# Designing a nanobody against bacteriohemerythrin

The target is a bacterial protein, bacteriohemerythrin.

Target sequence: MDLVTWDNSYSVKINSIDEQHKKLIDIINRLHAAMSEGKSKEHISDILKEVLDYTKYHFTYEEELMQKAGYEDLEGHKQIHNKFISEIENFCERHKKGDLFLSFELSTSLFDWLINHIKGTDMLYTEKMLAQGLN

Starting nanobody, numbered sequentially along the chain: QVQLQESGGGLVQPGGSLRLSCAASGSISSFNLMGWYRQAPGKQREQVATIFGNGNINYADSVKGRFTISRDNAKNTVYLQMNSLKPEDTAVYYCNAVKDIRPFRYTFSWGQGTQVTVSS

Backbone model:
């Protein structure tokens, strides 16, 4: 199943961030496919770890650019990021406990959060980053 | 939303057998996951057996070798054959289904439950 395909509506107009968002979408699509195909719990746990690790890397990168650009609500954006990391950590812990129904529910929340963040919250920094020539 | 109707519960002696049925209101061939959960009084709901659309099956350790999940796509029904029943299998058994509507959008359906009581 074709889950999420990148198109220009996802772009925040910052090439480096767009590339990282594409990577996140790819990892999330792989998580969904593995769950739908009934892959092993260990395989799904490996993908969840990849989601967590790359999200931490990506958020740090994004926050550094927001700081360089002088984005006014960096601290509010950081709090949103920290909450999402906690949600992914909770997903990892609950998946270890083996409730497959819960894993589907959590994957929906993870996906909704990420897409709404990319297409909404992340768009708020675009003008400031472009004004500072960040790419 | 898919509606699920369970049947086949009842009272049975230790060592006995029951076959639970879960009839779905729509085609089950497109479901990502169907399965059986159970909840004993005062306990948390636990997964018993699940079957994915590709035929992959998962059992809880406590029921492996005794319970068998199967599906009949023509009848839109999932079964749980329960053999060698023990008092600790006493619970309300719930059928559930997950159907993918579109990427990361699912419908979650639960039956009303059927009581299984294993006592001498």
């Amino acid at each position: 199943m074709d889950l999420v395909t990148w198109d220009n509506s996802y772009s925040v107009k910052i090439n480096s961030i767009d590339e990282q968002h594409k990577k996140l979408i790819d990892i999330i699509n792989r998580l969904h496919a593995a769950m739908s195909e009934g892959k092993s719990k260990e395989h799904i746990s490996d993908i969840l770890k990849e989601v967590l690790d790359y999200t931490k890397y990506h958020f740090t990168y994004e926050e550094e650019l927001m700081q360089k650009a002088g984005y006014e609500d960096l601290e509010g954006h950081k709090q949103i990021h920290n909450k999402f990391i906690s949600e992914i950590e909770n997903f990892c812990e609950r998946h270890k406990k083996g409730d497959l129904f819960l894993s589907f529910e959590l994957s929906t929340s993870l996906f909704d959060w990420l897409i709404n963040h990319i297409k909404g919250t992340d768009m708020l920094y675009t003008e400031k980053m472009l004004a500072q020539g960040l790419n | 939303q898919v509606q699920l109707q369970e049947s086949g519960g009842g009272l049975v002696q230790p060592g006995g057998s029951l076959r639970l049925s879960c009839a779905a209101s729509g085609s089950i061939s497109s479901f990502n996951l169907m399965g059986w959960y159970r909840q004993a009084p005062g306990k948390q709901r636990e997964q018993v057996a699940t079957i994915f659309g590709n035929g992959n099956i998962n059992y809880a350790d406590s029921v492996k070798g005794r319970f068998t999940i199967s599906r009949d796509n023509a009848k839109n029904t999932v079964y749980l054959q329960m053999n060698s029943l023990k008092p600790e299998d006493t619970a309300v058994y719930y059928c559930n289904a997950v159907k993918d509507i579109r990427p990361f959008r699912y419908t979650f359906s639960w039956g009303q439950g059927t009581q299984v009581t294993v006592s001498s």

All structures and binding effects here are computed estimates that still need testing in the lab.

## CDR3 and the surface around target His32

Would Phe104→Gln in the binder's CDR3 be expected to raise or lower binding? Lower it, most likely. In the starting design, our first reference, this ring rests against the target's Ile28, His32, Ser107 and Phe111. With glutamine, no reliable bound structure emerges, suggesting that a polar amide is a poor replacement for a broad aromatic face.

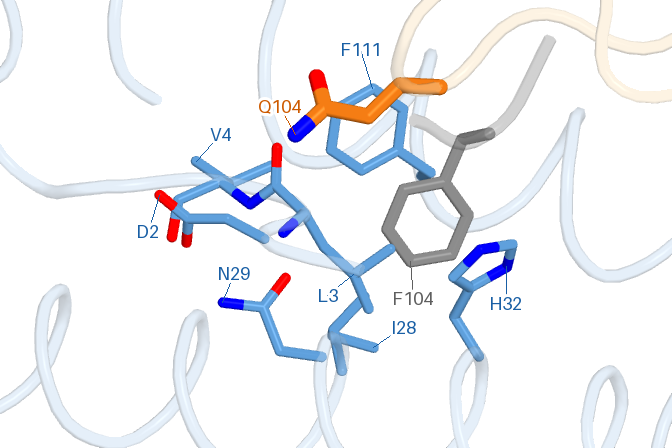
Phe104→Gln overlaid on the reference pose near target Ile28, His32 and Phe111, with the old side chain gray, the new one orange and target residues blue. Only one of the repeated predictions is pictured each time, with dashes for its possible hydrogen bonds; the text follows the consensus of the predictions, so the two can differ.

Is Asp100→Glu + Thr107→Asp an upgrade? Yes, a predicted upgrade, and the pair becomes the reference. Binder Asp100 hydrogen-bonds to target His32. The longer glutamate keeps that bond, adds one to Ser36 and lies against Met1 and His32, although binder Tyr106 loses its contacts with His32. Binder position 107 makes no lasting contact either way, so extra reach is a plausible explanation, but neither substitution is tested alone.

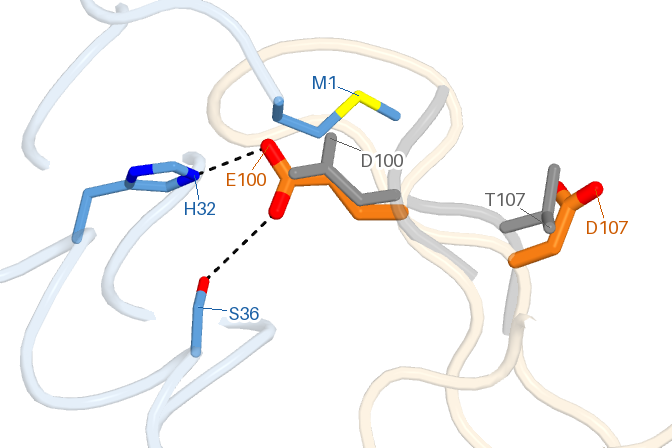
Asp100→Glu + Thr107→Asp, with target Met1, His32 and Ser36.

Would skipping Pro103→Phe mean missing a better binder? Yes, it is predicted to bind better, and it joins the reference. The CDR3 proline touches only target Val4, whereas phenylalanine spreads across Asp2, Leu3, Val4, His32 and Phe111. The gain probably comes from burying more of this partly hydrophobic patch.

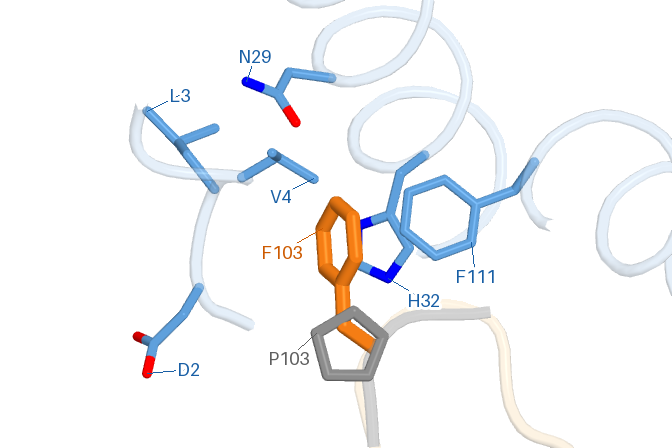
Pro103→Phe beside target Asp2, Leu3, Val4, His32 and Phe111.

Does Glu100→His leave predicted binding increased, decreased or unchanged? Greatly decreased. The binder's glutamate bonds to target His32 and Ser36, while the histidine variant has no dependable pose. A stiff ring without negative charge may be unable to reproduce those bonds.

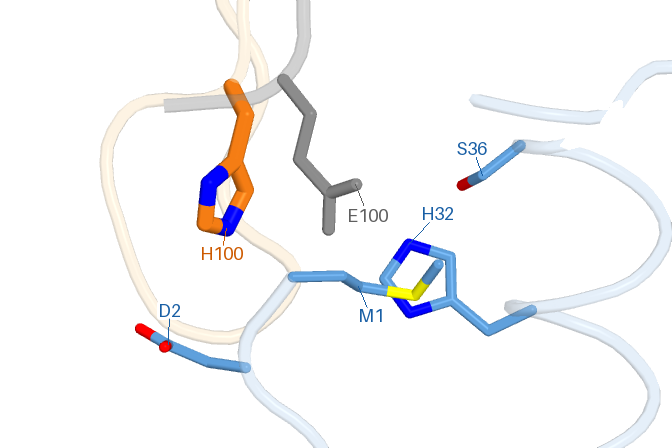
Glu100→His near target Met1, His32 and Ser36.

## The patch around target Leu100 and Phe101

Is Val98→Phe harmful or helpful? Very harmful, by the prediction. This CDR3 valine sits against the target's Phe101 and Phe104, and with a ring in its place the complex cannot be modelled with confidence. There may simply be too little room.

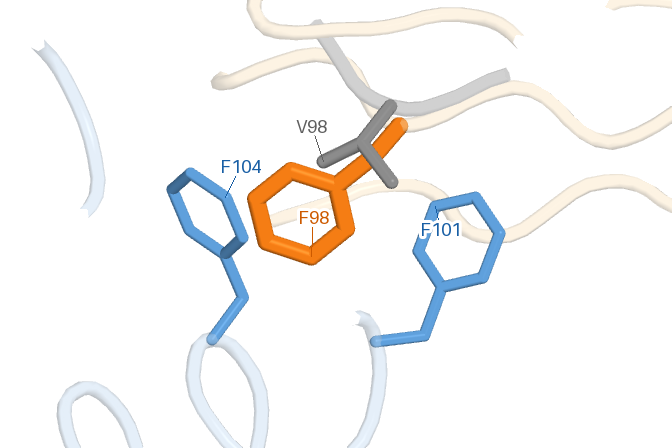
Val98→Phe with target Phe101 and Phe104.

What verdict describes the predicted effect of Thr50→Ile? Decline. The CDR2 threonine leans on target Phe101, but isoleucine gives up that contact and only grazes Leu100. A more hydrophobic side chain seems to be of little use unless its shape fits.

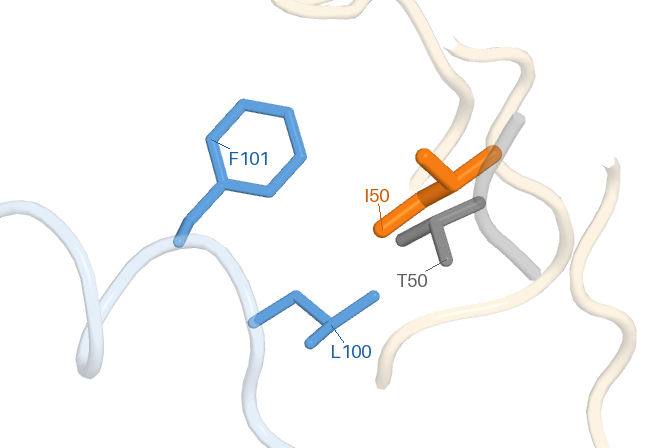
Thr50→Ile near target Leu100 and Phe101.

Should Met34→Val + Glu100→Asp + Phe103→Pro raise or lower binding? Lower it sharply, the prediction says. Binder Met34, in CDR1, only brushes target Phe101, while the other two substitutions remove the side chains that reach Ser36 and spread around Leu3. No convincing pose remains. The starting design docks with Asp100 and Pro103, so those reversals may not be the whole story.

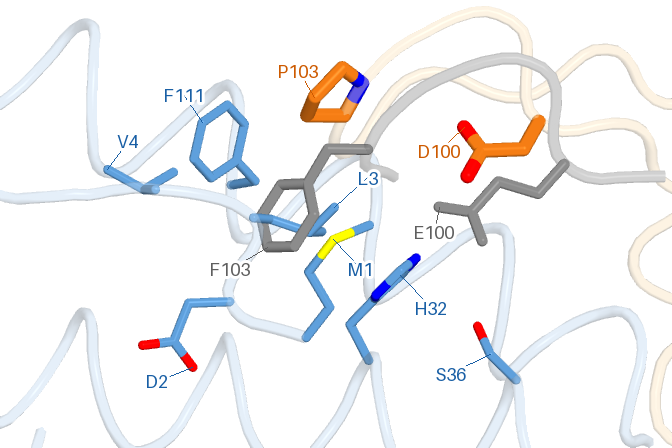
Phe103→Pro and Glu100→Asp, with target Met1, Leu3, Val4, His32 and Ser36.

Is Phe52→Asn + Asn96→Thr + Arg105→Tyr an upgrade? No, it is a steep predicted downgrade. In the reference, CDR2's Phe52 covers target Gly38, Leu100 and Phe104. In CDR3, Asn96 touches target Phe101 and Arg105 forms a salt bridge with Asp112. The variant has no trustworthy pose. Losing either the ring or the charge could be costly, but the trial cannot apportion blame.

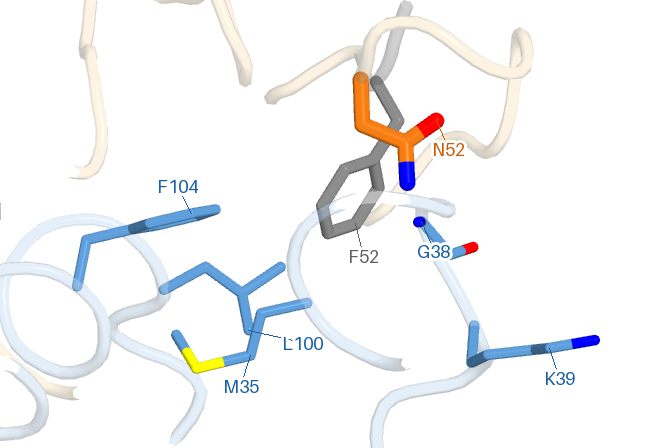
Phe52→Asn overlaid on the reference pose near target Gly38, Leu100 and Phe104.

## CDR2 and CDR3 around target Phe104

Would we miss a better binder by passing over Tyr106→Phe? No, predicted binding declines. Either ring at this CDR3 position rests on target Phe104, though elsewhere binder Asn56 loses its hydrogen bond to the backbone of target Gly38. The local contacts do not explain why the hydroxyl matters.

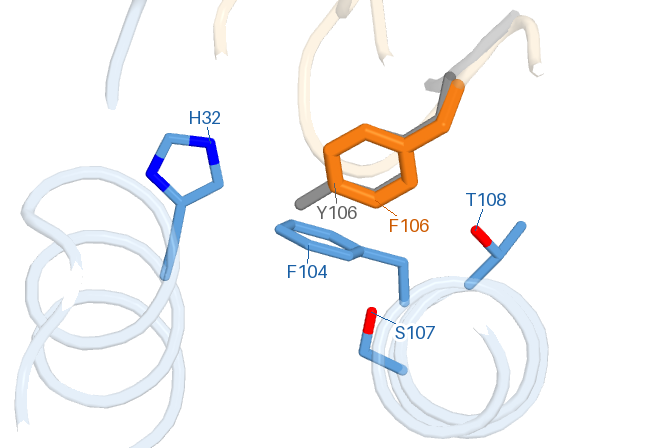
Tyr106→Phe beside target His32, Phe104, Ser107 and Thr108.

Is binding with Gly35→Ser + Asn58→Met + Phe108→Met expected to increase, decrease or hold? Decrease. CDR3's Met108 still meets target Phe101, Phe104 and Glu105, as the ring did. However, CDR1's Ser35 loses glycine's faint contact with target Phe101, and CDR2's Met58 trades asparagine's packing on Leu100 for glancing contacts with Gly38 and Lys39. Binder Tyr37 and Val98 also let go of Phe101, and Asn56 loses its bond to Gly38, which suggests a general loosening.

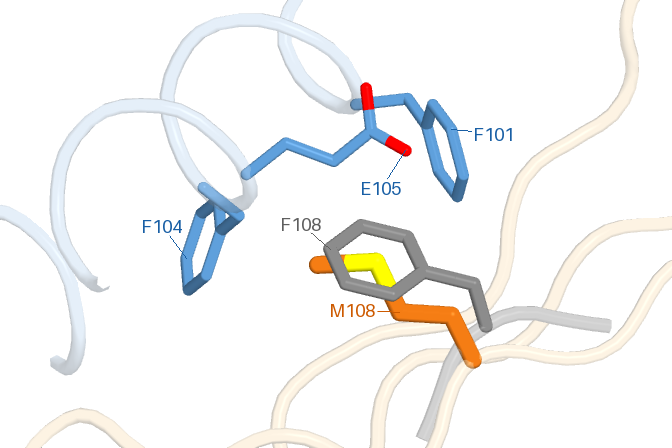
Phe108→Met with target Phe101, Phe104 and Glu105.

Does Asn96→Ser + Tyr106→Arg help or harm? The prediction is serious harm. The original side chains touch target Phe101 and Phe104 respectively, and the variant settles into no reliable pose. Flexible, charged arginine may cover an aromatic patch less well than tyrosine, although the shorter serine could contribute too.

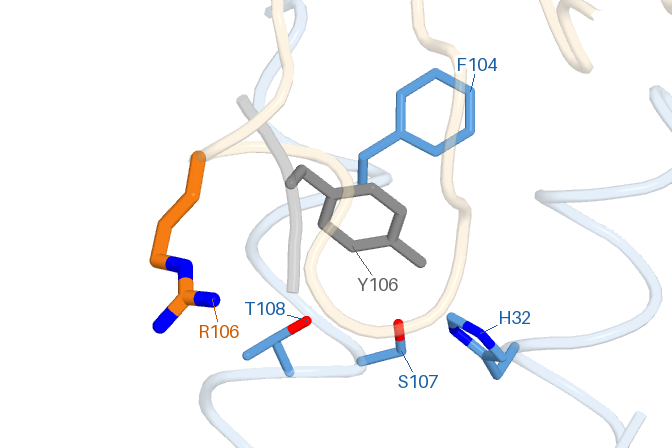
Tyr106→Arg near target His32, Phe104, Ser107 and Thr108.

What is expected of binding after Val98→Pro + Phe104→Tyr? Collapse. Binder Val98 touches target Phe101 and Phe104, while the binder's own Phe104 lies among Ile28, His32, Ser107 and Phe111 and makes a backbone hydrogen bond to Thr108. The variant cannot be placed with confidence. Proline could distort the base of CDR3, but this trial alone cannot separate that from the added hydroxyl.

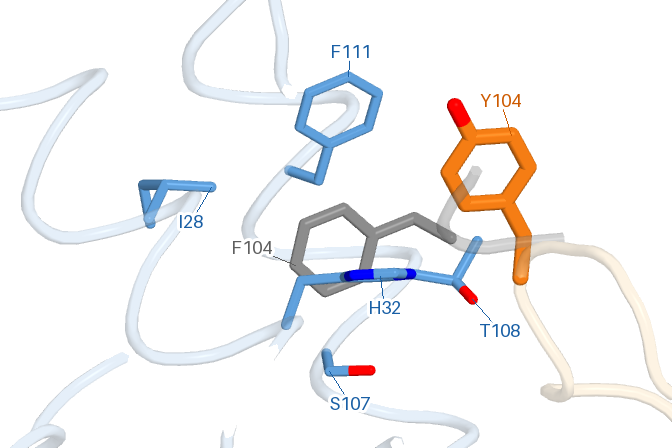
Phe104→Tyr overlaid on the reference pose near target Ile28, His32, Thr108 and Phe111.

Would Phe52→Leu + Tyr106→Arg be expected to strengthen or weaken binding? Weaken it greatly, most likely. Both binder rings contact target Phe104, and Phe52 also reaches Gly38 and Leu100. Without them no credible pose is found. Arginine at 106 again accompanies a large drop, so leucine's own effect is unknown.

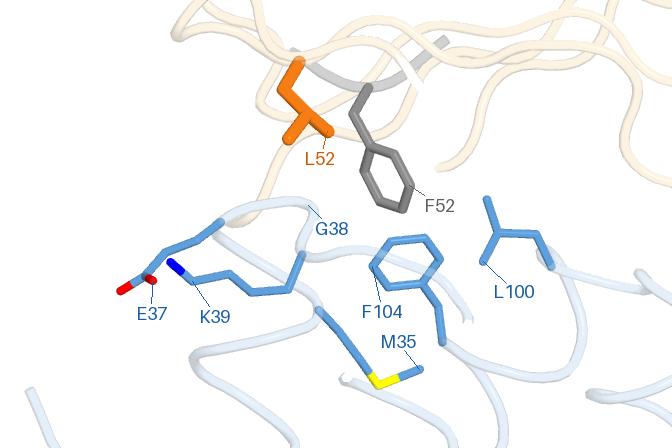
Phe52→Leu beside target Gly38, Leu100 and Phe104.

Does Asn58→Leu + Tyr106→Gln count as an upgrade? No, it is a major predicted downgrade, with no dependable complex. The binder gives up the asparagine that touches target Leu100 and the ring on target Phe104. The pattern suggests that position 106 prefers an aromatic residue, though each nonaromatic replacement comes with a second substitution.

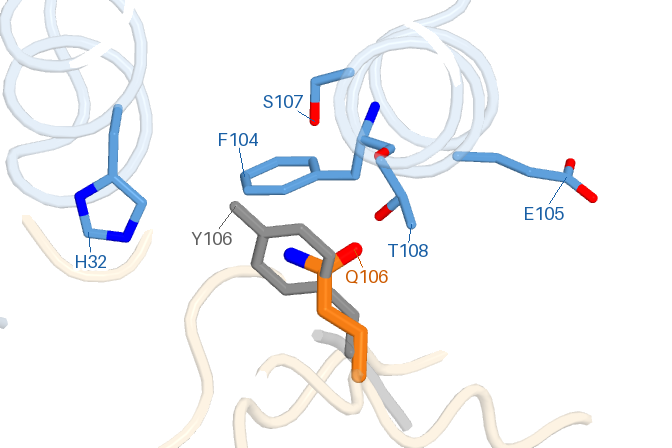
Tyr106→Gln overlaid on the reference pose near target His32, Phe104 and Thr108.

Would leaving out Val98→Leu + Arg105→Asn cost us a better binder? No, predicted binding falls steeply and the pose becomes uncertain. Leucine may crowd target Phe101 and Phe104 where valine fits, and neutral asparagine cannot keep arginine's salt bridge to target Asp112. Either could be responsible.

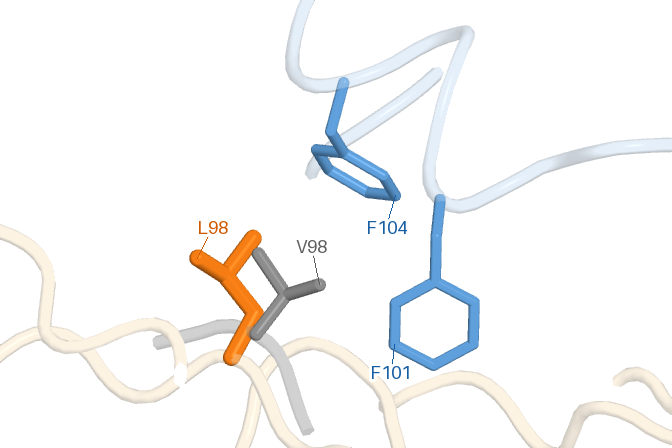
Val98→Leu overlaid on the reference pose beside target Phe101 and Phe104.

## The site lined by target Ile28 and Phe111

Does Ile57→Thr + Asn96→Thr + Phe104→Tyr increase or decrease predicted binding? It increases it, and all three enter the reference. Binder Tyr104 keeps phenylalanine's contacts and adds hydrogen bonds to the backbone of target Ile28 and His32. Thr96 touches target Phe101 as asparagine did, CDR2 position 57 has no stable contact before or after, and framework Gln47 gains a bond to the backbone of target Gly98.

The tyrosine's hydroxyl is an appealing explanation, but no substitution is isolated. Since Thr96 and Tyr104 are tolerated here, their earlier partners look the likelier causes of those losses.

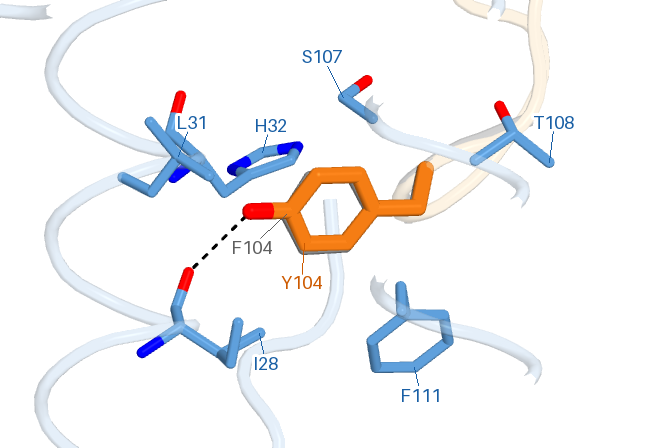
Phe104→Tyr among target Ile28, His32, Ser107, Thr108 and Phe111.

Is Tyr104→Ser harmful or helpful? Severely harmful, according to the model. The binder's serine keeps the backbone bond to target Thr108 and a contact with Phe111, but loses Ile28, His32 and Ser107. A hydroxyl apparently needs the ring to carry it into place and fill the site.

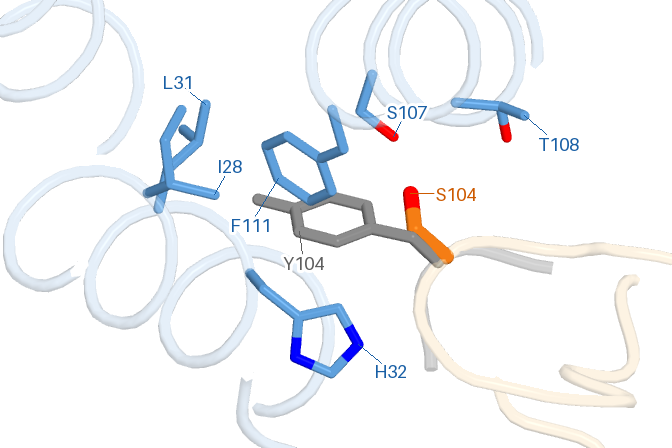
Tyr104→Ser near target Ile28, His32, Thr108 and Phe111.

## What the target favors

The best design carries Ile57→Thr + Asn96→Thr + Asp100→Glu + Pro103→Phe + Phe104→Tyr + Thr107→Asp. It is predicted to bind far better than the start, with a confidently modelled interface.

Final sequence: QVQLQESGGGLVQPGGSLRLSCAASGSISSFNLMGWYRQAPGKQREQVATIFGNGNTNYADSVKGRFTISRDNAKNTVYLQMNSLKPEDTAVYYCTAVKEIRFYRYDFSWGQGTQVTVSS

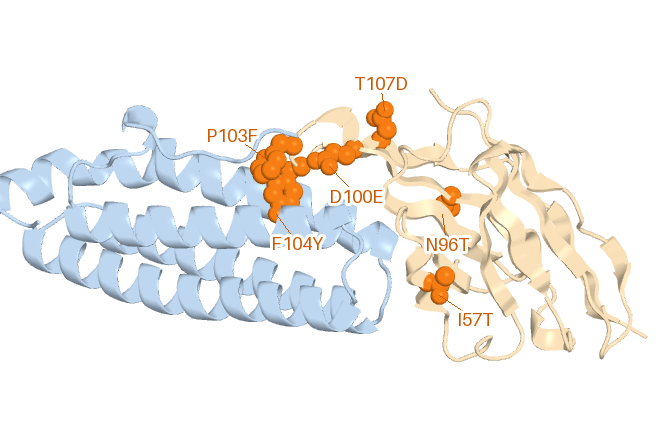
The final complex, with the target pale blue, the binder pale orange and side chains that differ from the start as orange spheres.

The predictions favor an aromatic CDR3, with Phe103 over the target's N-terminal residues and Tyr104 between target Ile28 and Phe111. Binder Glu100 supplies a long acidic side chain for target His32, and Arg105 a positive charge for Asp112, though the arginine is only ever replaced in combination.

Around target Leu100, Phe101 and Phe104, they favor keeping the binder's compact Thr50 and Val98 and the ring of Tyr106. The same goes for Phe52 and Phe108, on the weaker evidence of combined substitutions. Framework Tyr37 and Gln47 and CDR2's Asn54 and Asn56 add hydrogen bonds that these trials never test directly.

The predictions argue against extra bulk at binder positions 50 and 98, histidine at 100, nonaromatic polar side chains at 104, and even removing the hydroxyl at 106.